Student: The target is UPF0147 protein AMDU3_IPLC00001G0366, from Archaea.

Target sequence: MDEMTQILVDTTKMLDDLISDYSVPRNIRKNIQAAKLKLSQNKGSLDVRAATSISTLDEIVNDPNTPGHARTLIYTIMGKLEILQKKASTLH

Starting nanobody, numbered sequentially: QVQLVESGGGLVQAGGSLRLSCAASGFTSSNYDMYWYRQAPGKEREWVAAIISSRGITEYADSVKGRFTISRDNAKNTVYLQMNSLKPEDTAVYYCYVYWSSKYWGQGTQVTVSA

Modelled complex:
């Protein structure tokens, strides 16, 4: 499995874990699901999909209703997606 | 092979301090994020602190803010949790956690705070 695919698999698993974490408020979980959908959609290049997902996650970490544990995991996901975005952009 | 080994737990009186260590090995770089979790008897595992290398950020659960400090020594591949002003409520098994290519947990170190 190449590095970009591994990052995509890892970040998708991390997003799914947060979406199913009921200690996270429902509206935050729905917004996390929106970020996952932007990443997994078959529309647009992977670097753009990663960038769009990162932008959505950034809004979530700035939401005061986001619990601390979820915010820190989202930062980790964003860091991985930034690597993915950079690698995918070199394929254009 | 990735391994995480916690140490530094023990028995301490309320108001005391302990420093936990999480030694990491088998990583190809020091660009991983590190988390501390804890689990008290009969309770769910709960997040305590994180150090997010990509952003230079440390974060803490509300219950430990101002008392606990997470830090990292990259030369030793070791993350520390300095726990001050300990309370009986801090009694738990403390685990370090890394999500690299898989989820990696240490085996845990017991912290017991007596009144």
């Amino acid at each position: 499995m190449d590095e970009m695919t591994q990052i995509l698999v890892d970040t998708t698993k991390m997003l799914d874990d947060l979406i199913s974490d009921y200690s996270v408020p429902r509206n935050i979980r729905k917004n996390i699901q929106a970020a996952k959908l932007k990443l997994s959609q078959n529309k647009g290049s992977l670097d753009v999909r990663a960038a769009t997902s990162i932008s959505t996650l950034d809004e979530i970490v700035n939401d005061p209703n986001t619990p601390g544990h979820a915010r820190t995991l989202i930062y980790t996901i964003m860091g991985k997606l930034e690597i993915l975005q950079k690698k995918a952009s070199t394929l254009h | 092979q990735v391994q995480l080994v916690e140490s530094g737990g023990g028995l301490v009186q309320a108001g005391g301090s302990l420093r936990l260590s999480c030694a990491a090995s088998g990583f190809t770089s020091s660009n991983y994020d590190m988390y501390w979790y804890r689990q008290a008897p009969g309770k769910e595992r709960e997040w305590v602190a994180a150090i997010i290398s990509s952003r230079g950020i440390t974060e803490y659960a509300d219950s430990v803010k101002g008392r606990f400090t997470i830090s990292r020594d990259n030369a030793k591949n070791t993350v520390y949790l300095q726990m001050n002003s300990l309370k009986p409520e801090d009694t738990a098994v403390y685990y370090c956690y890394v999500y690299w290519s898989s989820k990696y947990w240490g085996q845990g170190t017991q912290v017991t705070v007596s009144a």

Tutor: All structures and binding effects here are predicted by computation rather than measured in a laboratory.

Student: What does p.Ile52Gln+p.Arg55Trp do to the nanobody?

Tutor: It is far inferior to the start by the score. In CDR2, Ile52 originally packs against target Thr72 and Tyr75, while Arg55 touches Tyr75 and forms a salt bridge with target Glu82. The variant has no reliable pose, perhaps because it gives up both hydrophobic packing and a charge pair.

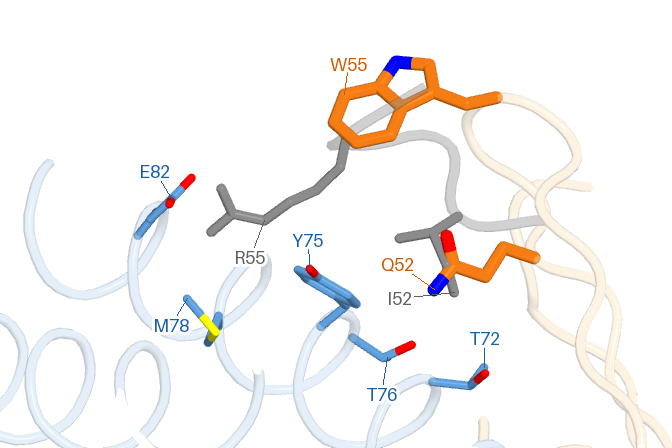
p.Ile52Gln+p.Arg55Trp near target Thr72, Tyr75 and Glu82, with old side chains gray, new ones orange and target residues blue. In every panel, a dashed line is a polar contact in that particular model; the text goes by what most predictions agree on, which may be fewer bonds.

Student: And p.Asp33Tyr+p.Glu59Lys?

Tutor: This too is far inferior. Asp33 in CDR1 hydrogen-bonds to target Thr76, and Glu59 in CDR2 pairs with target Arg71. The variant cannot be placed confidently. Lysine could repel that arginine, though the bulky tyrosine may also matter.

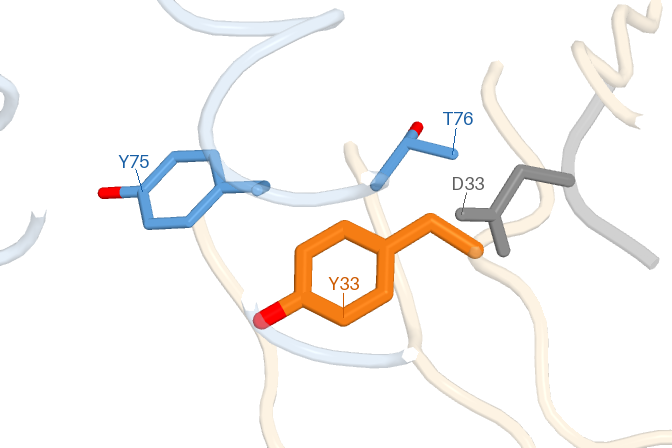
p.Asp33Tyr beside target Tyr75 and Thr76.

Student: What about p.Ile57Phe+p.Tyr99Phe?

Tutor: The score rates it inferior. Residue 57 in CDR2 still packs on target Tyr75. In CDR3, Phe99 keeps tyrosine's contact with target Met14 and adds Asp10 and Lys80, so the contacts don't explain the decline.

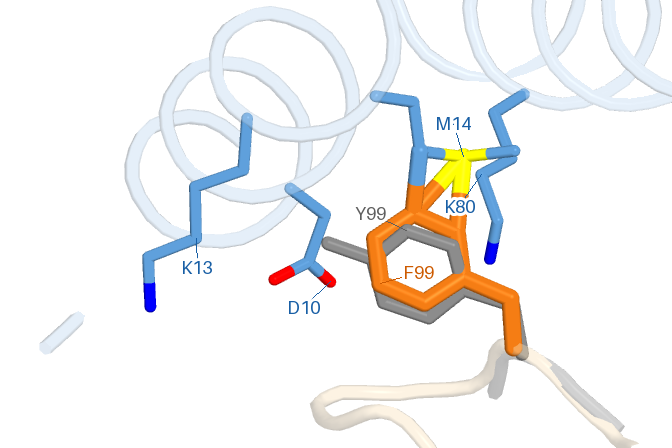
p.Tyr99Phe among target Asp10, Lys13, Met14 and Lys80.

Student: How does p.Ile52Arg+p.Ser54Gly fare?

Tutor: It is far inferior, with no dependable pose. Ser54 only grazes target Tyr75 and Gly79, so the likelier cause is a long, charged arginine replacing Ile52 against target Thr72 and Tyr75.

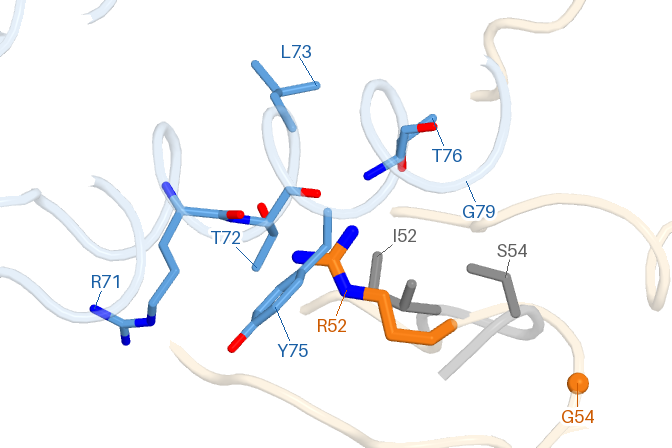
p.Ile52Arg+p.Ser54Gly overlaid on the earlier pose, near target Thr72, Tyr75 and Gly79.

Student: What happens with p.Tyr32Asn?

Tutor: It is far superior by the score and becomes the working design. Neither residue at this CDR1 position touches the target consistently, so contacts offer no explanation. An effect on loop shape is possible.

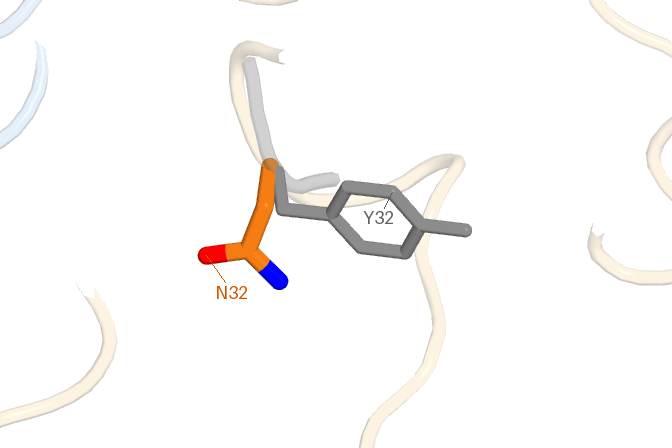
p.Tyr32Asn, with no target residue close enough to draw.

Student: And p.Tyr35Met+p.Tyr99Arg+p.Ser101Gly+p.Lys103Asn?

Tutor: That is far inferior to the working design, and its placement is uncertain. Tyr35 in CDR1 packs on target Thr72 and Leu73, hydrogen-bonding to Thr76 and the Thr72 backbone. Tyr99 rests on target Asp10 and Met14, Ser101 contributes little contact, and Lys103 pairs with target Asp17. Removing both rings and the salt bridge may be too much.

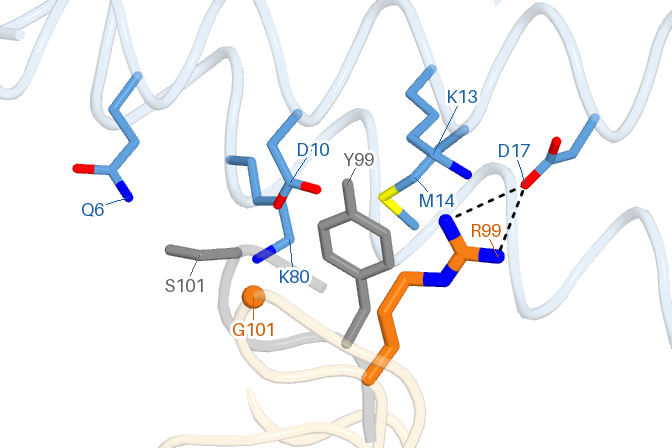
p.Tyr99Arg+p.Ser101Gly near target Asp10, Met14 and Asp17.

Student: What of p.Ile52Tyr+p.Glu59Val+p.Tyr99Ile+p.Ser101Gly?

Tutor: Again the result is far inferior, without a trustworthy pose. Valine cannot pair with target Arg71, isoleucine offers target Met14 no ring, and Tyr52 may crowd target Tyr75. Their effects cannot be separated.

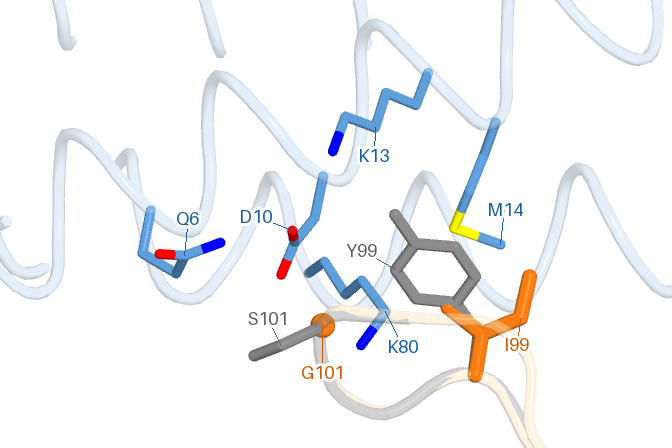
p.Tyr99Ile+p.Ser101Gly overlaid on the earlier pose, near target Asp10, Lys13 and Met14.

Student: How about p.Asp33Ala+p.Ile52Leu?

Tutor: By the score it is far inferior, and no convincing complex emerges. Alanine cannot make Asp33's hydrogen bond to target Thr76, and leucine branches differently from the isoleucine against target Thr72 and Tyr75. Either might matter in this background.

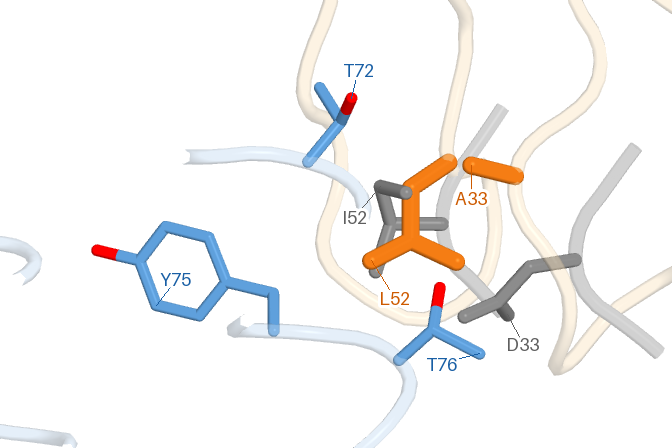
p.Asp33Ala+p.Ile52Leu beside target Thr72, Tyr75 and Thr76.

Student: What does p.Tyr35Trp+p.Ser53Ile give?

Tutor: A superior variant, which becomes the working design. Trp35 loses tyrosine's hydrogen bond to target Thr76 but bonds to Thr72 and packs across Thr72, Leu73 and Thr76. Tyr99 leaves target Asp10 and hydrogen-bonds to Asp17, while Ser101 gains a backbone hydrogen bond with target Lys13. Residue 53 makes no lasting contact, so the broader ring is the likelier contributor, though it isn't isolated.

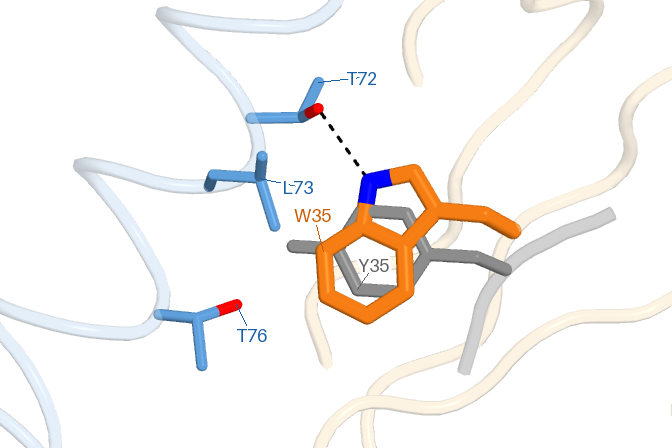
p.Tyr35Trp against target Thr72, Leu73 and Thr76.

Student: And p.Trp35Leu?

Tutor: It scores as far inferior. Leucine hardly reaches target Thr72, Leu73 and Thr76, and its side chain cannot hydrogen-bond. The bonds from Tyr99 to target Asp17 and Ser101 to target Lys13 also vanish. This single mutation suggests that the large ring helps seat the wider interface.

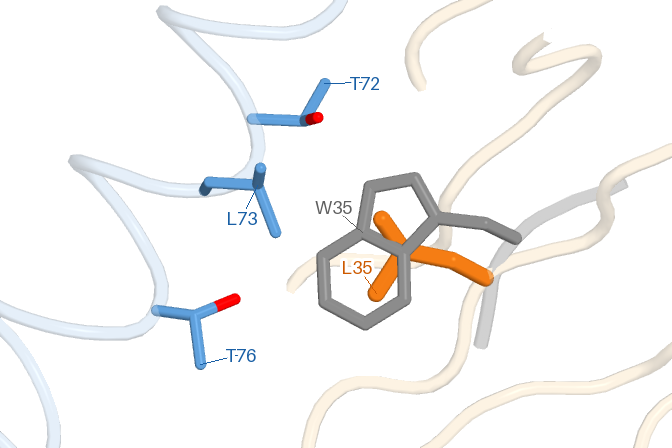
p.Trp35Leu facing target Thr72, Leu73 and Thr76.

Student: What about p.Asp33Ile+p.Ile52Leu+p.Ile57Thr+p.Tyr99Trp?

Tutor: The combination is far inferior and has no credible pose. It removes the groups that hydrogen-bond to target Thr76 and Asp17, and changes both isoleucines against target Tyr75. No single culprit can be named.

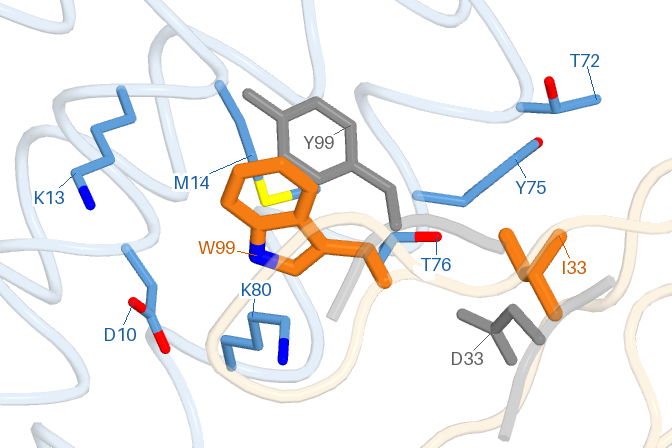
p.Asp33Ile+p.Tyr99Trp near target Met14, Thr72 and Thr76.

Student: And p.Ser54Asp+p.Arg55Tyr+p.Ile57Phe+p.Glu59Leu?

Tutor: The score marks it far inferior, with its position unresolved. Neither salt bridge, Arg55 to target Glu82 or Glu59 to target Arg71, can form. Asp54 might also put unwelcome negative charge near Glu82.

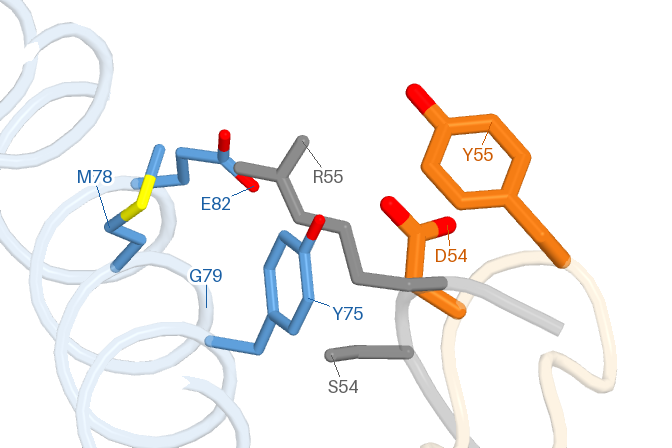
p.Ser54Asp+p.Arg55Tyr overlaid on the earlier pose, near target Tyr75, Gly79 and Glu82.

Student: How does p.Ile57Leu+p.Tyr99Phe compare?

Tutor: It is about level, so the working design stays. Leu57 preserves the packing on target Tyr75. Phe99, lacking a hydroxyl, loses the bond to target Asp17 but packs on Asp10, Lys13 and Met14, while Ser101 bonds to target Gln6. These exchanges may cancel out.

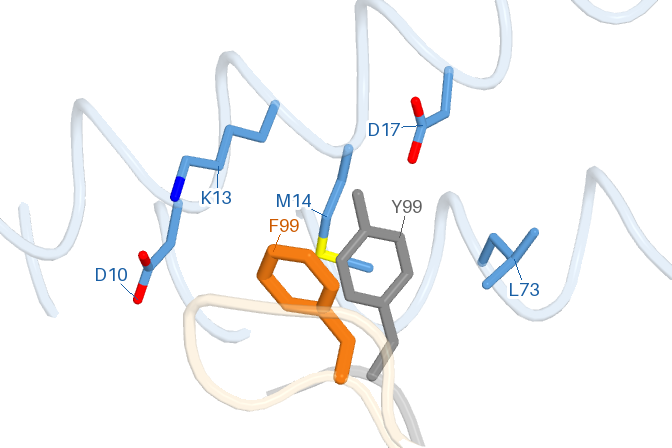
p.Tyr99Phe among target Asp10, Lys13, Met14 and Asp17.

Student: What does p.Ser101Arg do?

Tutor: The score is essentially unchanged, and the mutation isn't kept. Arg101 packs on target Gln6 in place of the backbone hydrogen bond with target Lys13, and Tyr99 loses its bond to target Asp17. Those bonds seem replaceable.

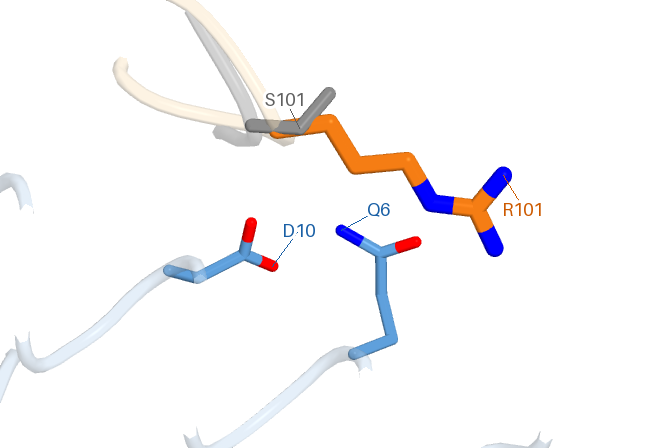
p.Ser101Arg near target Gln6 and Asp10.

Student: And p.Asn31Leu+p.Asn32Tyr+p.Asp33Ala+p.Ile52Leu?

Tutor: This is superior by the score and becomes the working design. The restored Tyr32 now packs on target Thr76, Gly79 and Lys80, while residue 31 still makes no stable contact. Ala33 gives up the bond to target Thr76, and Leu52 keeps target Tyr75 but leaves Thr72. Trp35 trades its Thr72 bond and Thr76 packing for target His69, packing on it and bonding to its backbone.

The Ala33 and Leu52 pair was far inferior earlier. Perhaps, with Trp35 present, alanine leaves room for Tyr32 to reach the helix, but no mutation can take sole credit.

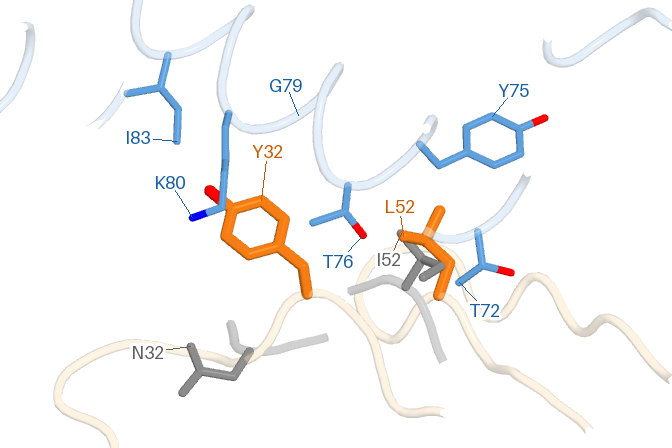
p.Asn32Tyr+p.Ile52Leu beside target Tyr75, Thr76, Gly79 and Lys80.

Student: What about p.Tyr32Ile+p.Ile57Val+p.Tyr99His+p.Lys103Asn?

Tutor: It is far inferior, and the prediction settles on no pose. Smaller side chains replace Tyr32 on target Thr76, Gly79 and Lys80, Ile57 on Tyr75, and Tyr99 on Met14 and Leu73. Lys103's salt bridge with target Asp17 is also removed. The losses probably add up.

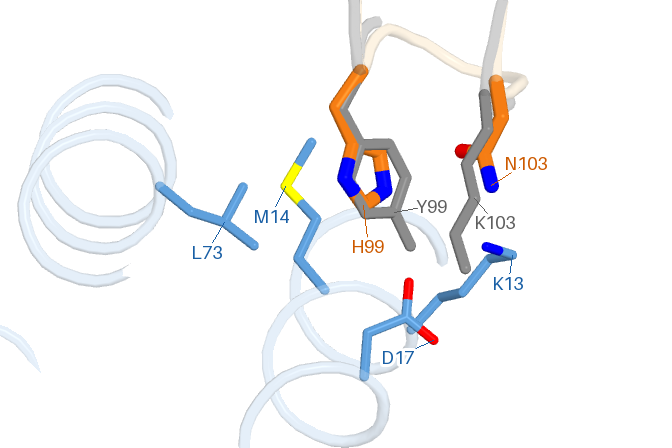
p.Tyr99His+p.Lys103Asn near target Met14, Asp17 and Leu73.

Student: Which design is best overall?

Tutor: The one carrying p.Asn31Leu+p.Asp33Ala+p.Tyr35Trp+p.Ile52Leu+p.Ser53Ile relative to the start, with position 32 back to tyrosine. It is far superior to the start by the score, with a confidently predicted interface.

Final sequence: QVQLVESGGGLVQAGGSLRLSCAASGFTSSLYAMWWYRQAPGKEREWVAAILISRGITEYADSVKGRFTISRDNAKNTVYLQMNSLKPEDTAVYYCYVYWSSKYWGQGTQVTVSA

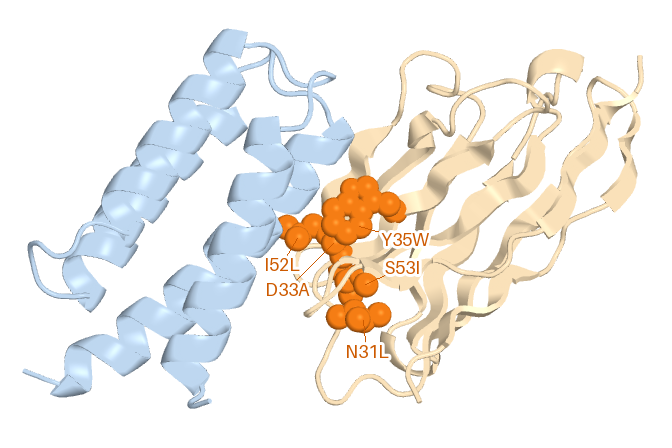
The final complex, target pale blue and nanobody pale orange, with side chains that differ from the start as orange spheres.

Student: So what does this target want from a binder?

Tutor: The predictions favor aromatic rings laid across its helices. Binder Trp35, the best-supported choice, covers target His69, Thr72 and Leu73. An aromatic residue at 99 covers target Met14, and Tyr32, in the final context, covers target Thr76, Gly79 and Lys80. Framework Trp47 rests on target Gly68 and His69, and Ala50 on Thr72.

Around these, they favor leucine or isoleucine at binder positions 52 and 57 against target Tyr75, an acid at 59 for target Arg71, and a base at 103 for target Asp17. Position 101 appears more tolerant.

They disfavor shrinking Trp35 to leucine. Variants with polar or aromatic residues at 52, or lacking either of those salt bridges, also fare poorly, though each carries other mutations. Positions 32, 33 and 52 are best judged together, because their predicted value depends on the surrounding sequence.